Student: The target is an XRE family transcriptional regulator from Veillonella. Its sequence is: MPLKPLDKIFEKDRNNPTLTESYLEEKAKLENALAVLKAREAAGLTQRDLAKKSGVPQSTIARIEKGANTSLSTMCKIAFALDKQVKISLV

The starting design is a 90-residue minibinder: PSEENIEEGAFRVFLYKLREYPGDGVYIVRYYANRVVDSPKREKYFKKLMKKYPDYKEELKKAIEELKKTEAYKELENNPDYKEFLKLLQ

Predicted starting complex, target first:
Amino acid sequence: MPLKPLDKIFEKDRNNPTLTESYLEEKAKLENALAVLKAREAAGLTQRDLAKKSGVPQSTIARIEKGANTSLSTMCKIAFALDKQVKISLV
Amino acid sequence: PSEENIEEGAFRVFLYKLREYPGDGVYIVRYYANRVVDSPKREKYFKKLMKKYPDYKEELKKAIEELKKTEAYKELENNPDYKEFLKLLQ
């Protein structure tokens, strides 16, 4: 059975700019968290291993994987340690 | 935005991602479980959301049952945050 469209859950909030901004921010945070988590686990590294390799504190990596804000500088250090590059696009 | 609106936004994102990217379902559930059990306040907001959206609570339960059939689920099933999250979902 197909799932109900998500727009029906949040239809009344669709045209509220504050709620739209919040939704898009949470989406970006989730996507960033997943990118780090998936790349780290694909490399077979613990958060502590990645911290040693990247020079980023383990607590910072843990917070990023839980959706915390982060800087481009921090993301580049993480990506370099994982043999990855940061790619940015605004759609 | 209020803390409650932020948590509702995170829930909307979670459901969207879980529906649109089922191959990443284990990672998506792990992320959201870790977020929800991060504090008693987030746990409280999650319980409110499950009461507010009972149809989506049932859809989430069904999605988790489908994840259990996957090889990737083995890494999730013993995760302590996930175990606590399942208790909140009941």

Where on the target does it sit?

Tutor: On a mostly helical surface, where the target's nonpolar Leu6, Leu30, Leu34 and Leu37 lie among charged residues such as Glu26, Lys27, Lys38 and Lys66. All the structures here are computed models, and the effects on binding are predicted from them, not measured.

Student: Does mutating the binder's valine 13 to tyrosine and arginine 30 to leucine hurt binding?

Tutor: Yes, it badly hurts predicted binding. In the starting design, our baseline, Val13 on helix 1 nestles among the target's Tyr23, Glu26, Lys27 and Leu30, while Arg30 on helix 2 forms a salt bridge with target Glu41. The mutant cannot be placed reliably. Crowding by tyrosine or the missing charge could be responsible.

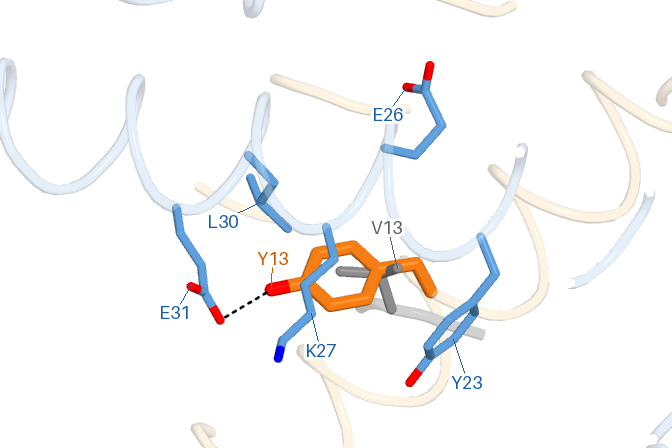
Valine 13 to tyrosine, with the old side chain gray, the new one orange, and target Tyr23, Glu26, Lys27, Leu30 and Glu31 blue. In every panel, a dashed line is a polar contact in that particular model; the description keeps to bonds found in a majority of the models.

Student: Do arginine 12 to valine, tyrosine 16 to valine and arginine 19 to isoleucine reduce binding?

Tutor: No, predicted binding holds, and the baseline stays. Between them, the valines still cover the target's Leu6, Phe10 and Tyr23. Ile19 only grazes Leu6 and loses arginine's hydrogen bond to the target's Lys4 backbone, so that bond appears dispensable.

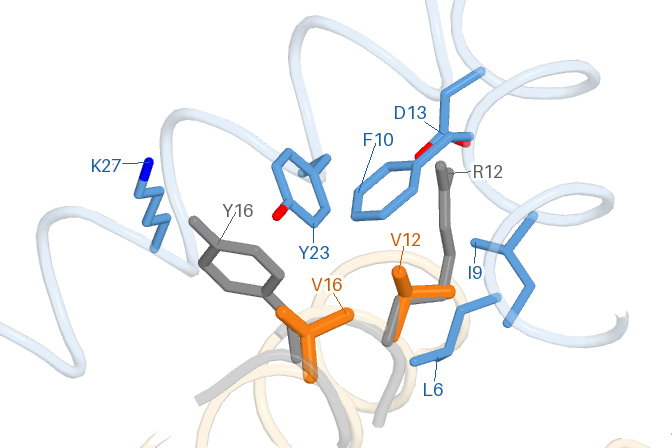
Arginine 12 to valine and tyrosine 16 to valine, near target Leu6, Ile9, Phe10 and Tyr23.

Student: Does the isoleucine 28 to aspartate mutant lose affinity?

Tutor: Yes, it is predicted to lose affinity. The binder's Ile28 only brushes target Leu34, and the mutant's placement is uncertain, so contacts explain little. A charge may be costly beside that leucine, or may unsettle the binder's helix 2.

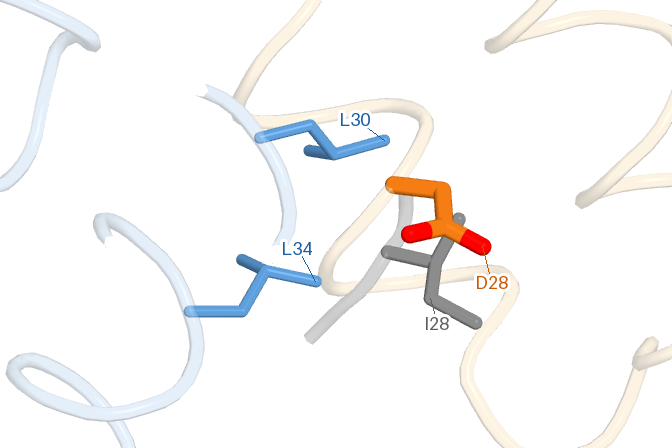
Isoleucine 28 to aspartate, with target Leu30 and Leu34.

Student: Is binding better after tyrosine 27 to histidine, arginine 35 to valine and glutamate 59 to histidine, or not?

Tutor: It's predicted to be far worse. In the baseline, Tyr27 lies against target Leu37 and Lys38, Arg35 pairs with target Glu26, and Glu59 touches target Leu3. No dependable arrangement emerges for the mutant, and no single mutation can be blamed.

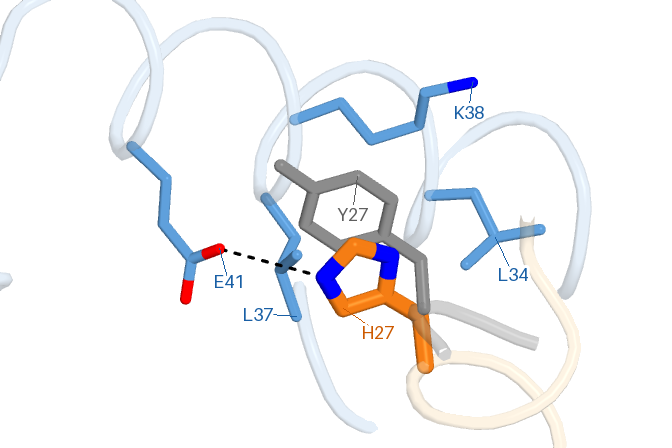
Tyrosine 27 to histidine, with target Leu34, Leu37, Lys38 and Glu41.

Student: Do aspartate 24 to tyrosine, aspartate 55 to tryptophan and glutamate 59 to alanine hurt binding?

Tutor: Yes, modelled binding suffers severely. The binder's Asp24 and Asp55 form salt bridges with the target's Lys38 and Lys4, respectively, which aromatic rings cannot do. That may matter, though how this mutant would sit is unclear.

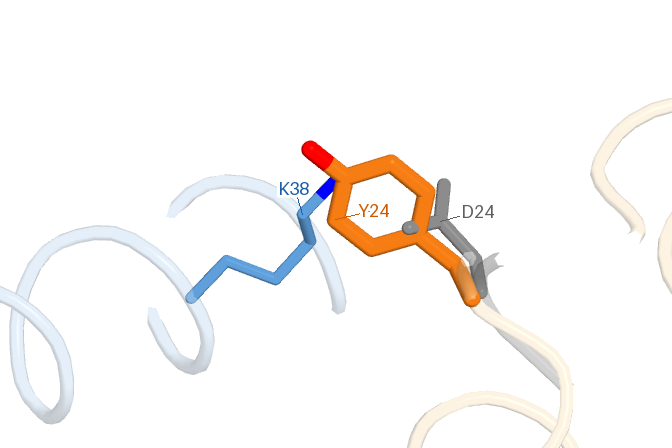
Aspartate 24 to tyrosine beside target Lys38, with the mutant overlaid on the baseline's pose.

Student: Does asparagine 5 to glutamate reduce binding?

Tutor: No, it increases predicted binding, and this mutant becomes the baseline. Both side chains rest against the target's Leu19, so the contacts don't explain the gain.

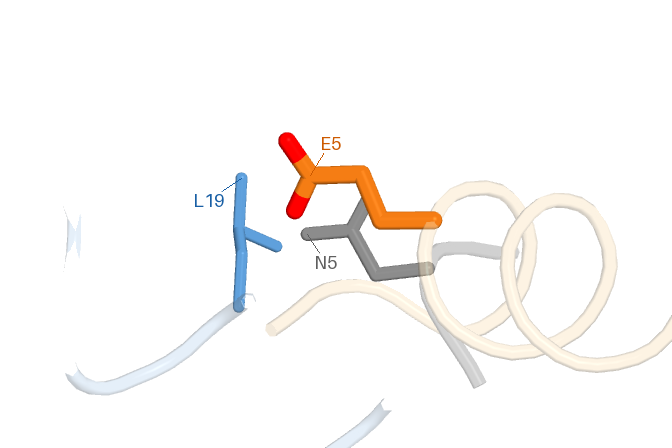
Asparagine 5 to glutamate, beside target Leu19.

Student: Does the mutant with isoleucine 6 to arginine and arginine 12 to leucine lose affinity?

Tutor: No, it gains predicted affinity, and both mutations join the baseline. Ile6 simply touches target Glu26, whereas Arg6 makes a salt bridge with target Glu25 and a backbone hydrogen bond with Ser22, despite the target's positive Lys29 nearby. Leu12 keeps target Tyr23 but gives up Ile9, Phe10 and a salt bridge to Asp13. Arginine plausibly suits the acidic patch, but neither mutation is tested alone.

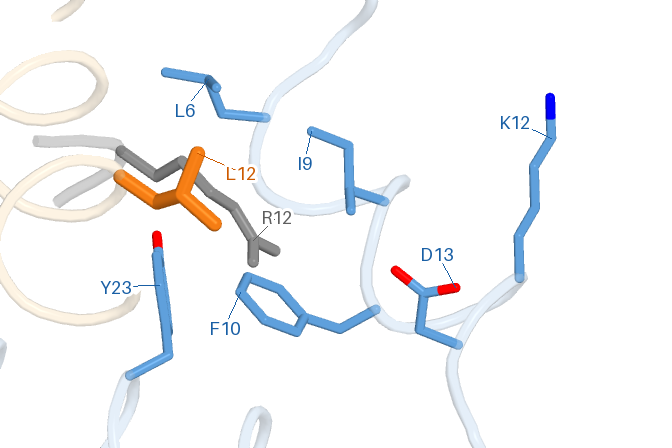
Arginine 12 to leucine, with target Ile9, Phe10, Asp13 and Tyr23.

Student: Is binding better after leucine 12 to isoleucine and tyrosine 16 to phenylalanine, or not?

Tutor: No, it's computed to be worse. Both positions keep their partners and add the target's Ile9, and Phe16 also reaches target Pro5. The extra nonpolar contact leaves the decline unexplained.

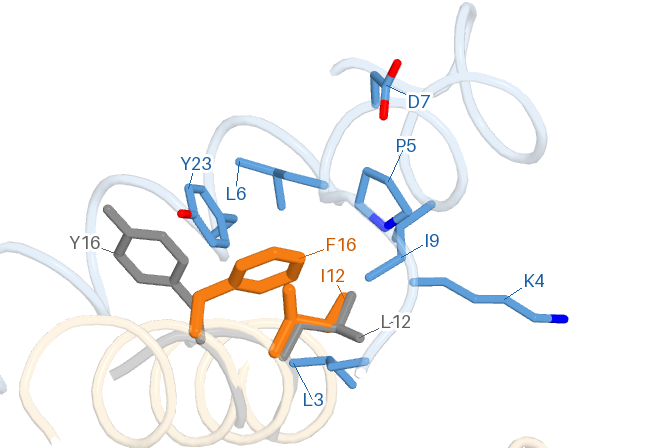
Leucine 12 to isoleucine and tyrosine 16 to phenylalanine, near target Pro5, Leu6, Ile9 and Tyr23.

Student: Do valine 13 to alanine, tyrosine 16 to glutamate and tyrosine 56 to glutamate hurt binding?

Tutor: No, predicted binding is essentially unchanged, so the baseline stands. Glu16 trades target Leu6 for a hydrogen bond to Tyr23 and a salt bridge with Lys27. However, Ala13 falls short of target Leu30, and position 56 lets go of target Leu6 and Ile9. Gains and losses may cancel.

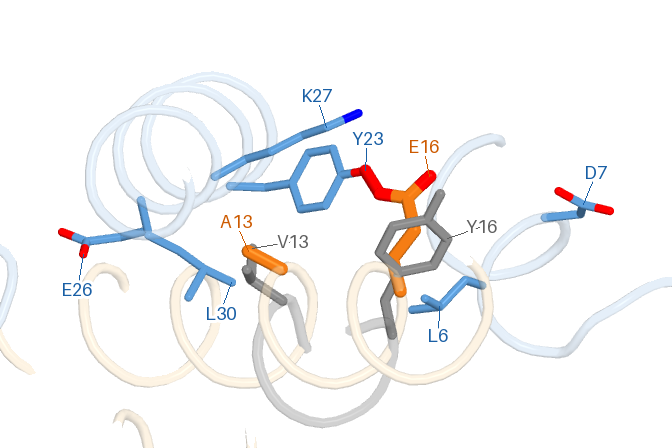
Valine 13 to alanine and tyrosine 16 to glutamate, near target Leu6, Tyr23, Lys27 and Leu30.

Student: Do glutamate 5 to methionine, alanine 10 to arginine and lysine 17 to valine reduce binding?

Tutor: Yes, they're expected to reduce it. Arg10 adds a salt bridge to target Glu26, which alanine only touches. But Met5 loses hydrogen bonds to target Thr18 and Ser22, and Val17 keeps target Leu30 while losing the bridge to Glu31. The binder also shifts, obscuring the cause.

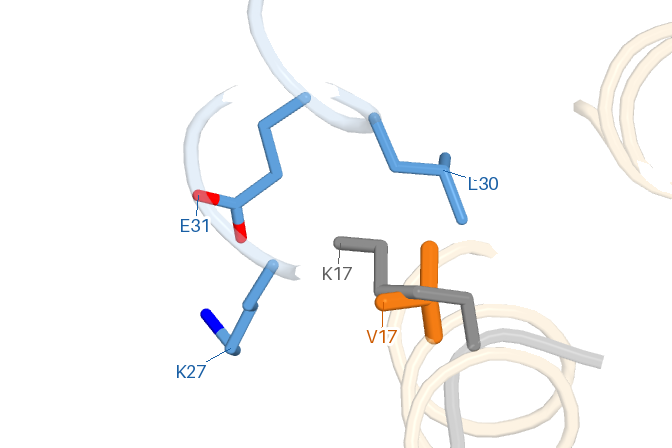
Lysine 17 to valine, with target Lys27, Leu30 and Glu31.

Student: Does the mutant with valine 13 to methionine, arginine 19 to lysine and glutamate 59 to aspartate lose affinity?

Tutor: Yes, predicted affinity drops. Met13 reaches the same target residues as valine. Lys19 loses the target's Leu6 and Lys4 backbone, and Asp59 loses target Leu3. Both keep their charge but may lack the reach, or methionine may fit less comfortably.

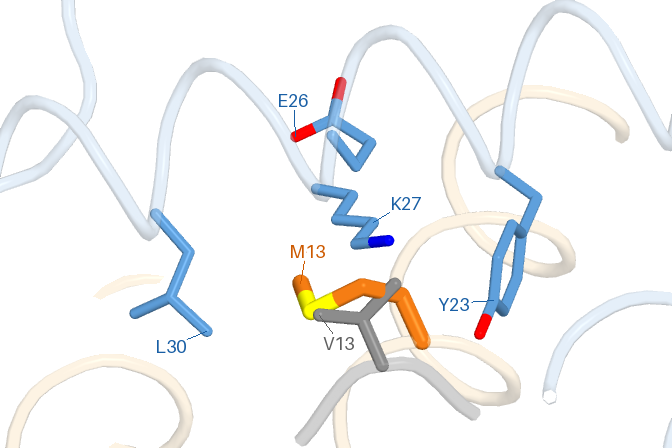
Valine 13 to methionine, among target Tyr23, Glu26, Lys27 and Leu30.

Student: Is binding better after tyrosine 16 to glutamate, lysine 17 to methionine and tyrosine 31 to methionine, or not?

Tutor: Better, yes, in the prediction, and all three enter the baseline. Glu16 again bonds with target Tyr23 and Lys27, this time retaining Leu6. Met17 gives up the salt bridge with target Glu31, and Met31 leaves target Lys66 and Gly67, but both keep Leu30 and gain Leu34. Flexible, nonpolar methionines seem to suit these target leucines, though the credit belongs to the whole set.

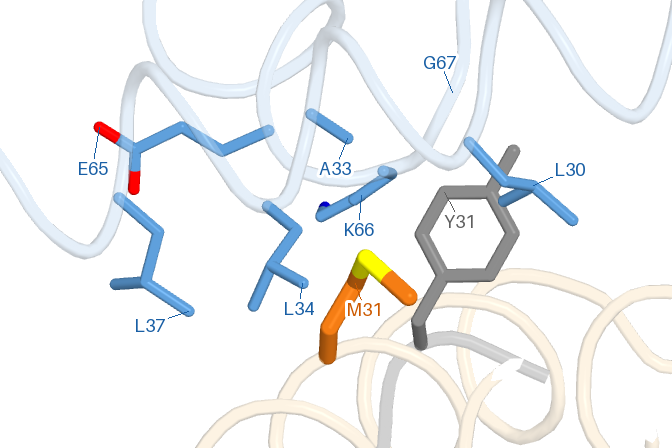
Tyrosine 31 to methionine, with target Leu30, Ala33, Leu34, Lys66 and Gly67.

Student: Does tyrosine 56 to glutamate alone hurt binding?

Tutor: Yes, it hurts predicted binding. Tyr56 now only skims the target's Leu6, while Glu56 gains a salt bridge with target Lys8. The contacts don't account for the loss, although exposed salt bridges often contribute little.

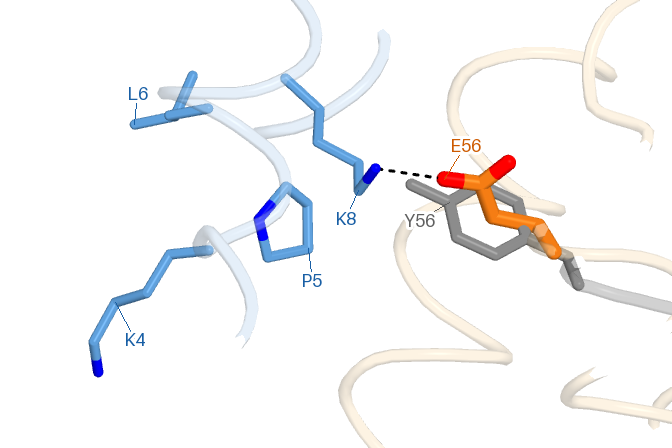
Tyrosine 56 to glutamate, near target Lys4, Pro5, Leu6 and Lys8.

Student: Do arginine 6 to valine, leucine 12 to arginine and tyrosine 56 to glutamate reduce binding?

Tutor: No, computed binding holds, and the baseline is kept. Val6 forfeits salt bridges with target Glu25 and Glu26. Meanwhile, Arg12 adds target Leu6 and Phe10, and Glu56 lies against target Leu6 and Ile9, which may compensate.

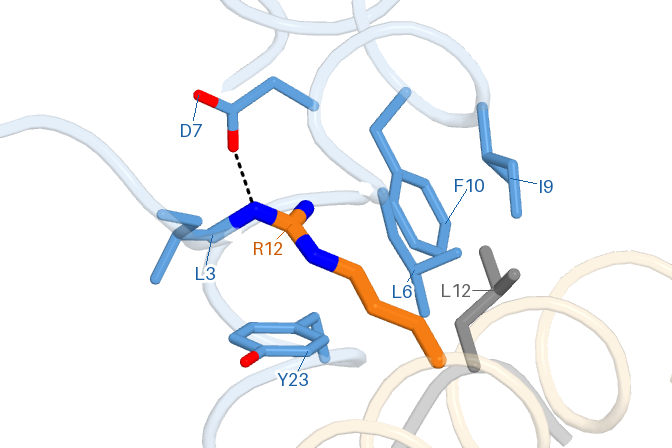
Leucine 12 to arginine, with target Leu6, Phe10 and Tyr23.

Student: Does the mutant with methionine 31 to serine, aspartate 38 to leucine and lysine 52 to leucine lose affinity?

Tutor: Yes, the predicted loss is large. Ser31 hydrogen-bonds to the target's Glu65 backbone but abandons Leu30, Ala33 and Leu34. Leu38 cannot keep aspartate's salt bridge with target Lys66. Position 52 makes no lasting target contact either way, so the other mutations are likelier causes.

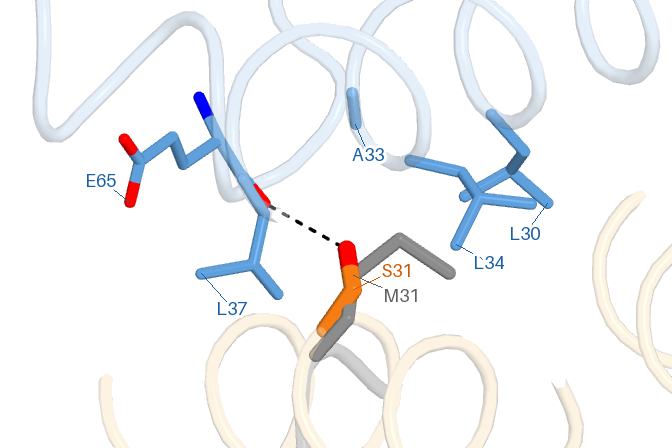
Methionine 31 to serine, with target Leu30, Ala33, Leu34 and Glu65.

Student: Is binding better after arginine 6 to methionine, glutamate 20 to arginine and arginine 35 to leucine, or not?

Tutor: No, it's predicted to be worse. Met6 and Leu35 find no stable partners, so the salt bridges to target Glu25 and Glu26 vanish, along with a hydrogen bond to the target's Lys66 backbone. Position 20 merely swaps one like-charged neighbor, target Glu31, for another, Lys27.

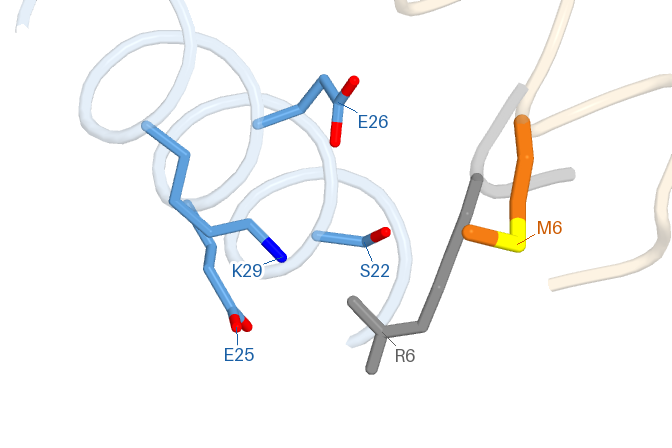
Arginine 6 to methionine, near target Ser22, Glu25, Glu26 and Lys29.

Student: Which design comes out best overall?

Tutor: The one combining asparagine 5 to glutamate, isoleucine 6 to arginine, arginine 12 to leucine, tyrosine 16 to glutamate, lysine 17 to methionine and tyrosine 31 to methionine. It is predicted to bind far better than the start, with a confidently modelled interface.

Its sequence is: PSEEEREEGAFLVFLEMLREYPGDGVYIVRMYANRVVDSPKREKYFKKLMKKYPDYKEELKKAIEELKKTEAYKELENNPDYKEFLKLLQ

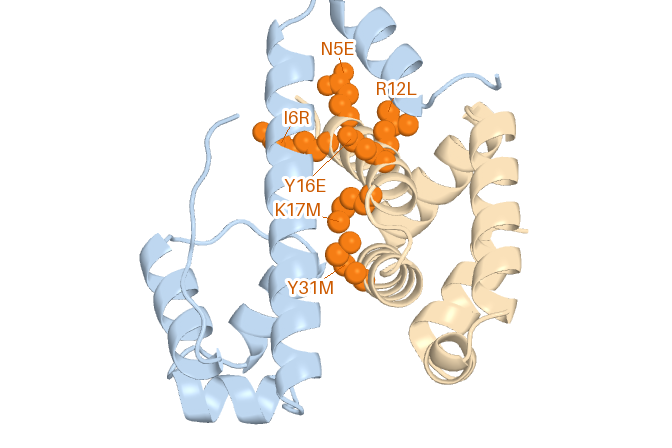
The final complex, with the target pale blue, the binder pale orange and side chains that differ from the start as orange spheres.

Student: So what does this target want from a binder?

Tutor: The predictions favor a nonpolar center carried by binder helices 1 and 2. Compact Val13, flexible Met17 and Met31, Ile28 and aromatic Tyr27 together cover the target's Leu30, Ala33, Leu34 and Leu37.

Around it, they favor complementary charges: arginines at binder positions 6 and 35 for the target's Glu25 and Glu26 patch, arginine at 30 for its Glu41, and acids at 16, 24 and 38 for its Lys27, Lys38 and Lys66. Glutamate is also preferred to asparagine at 5, while 12 appears more permissive.

They argue against aspartate at 28 and against glutamate at 56 on its own. Less certainly, since these mutations come in groups, they disfavor bulk at 13, a small polar residue at 31, and stripping away the charged residues around the nonpolar center.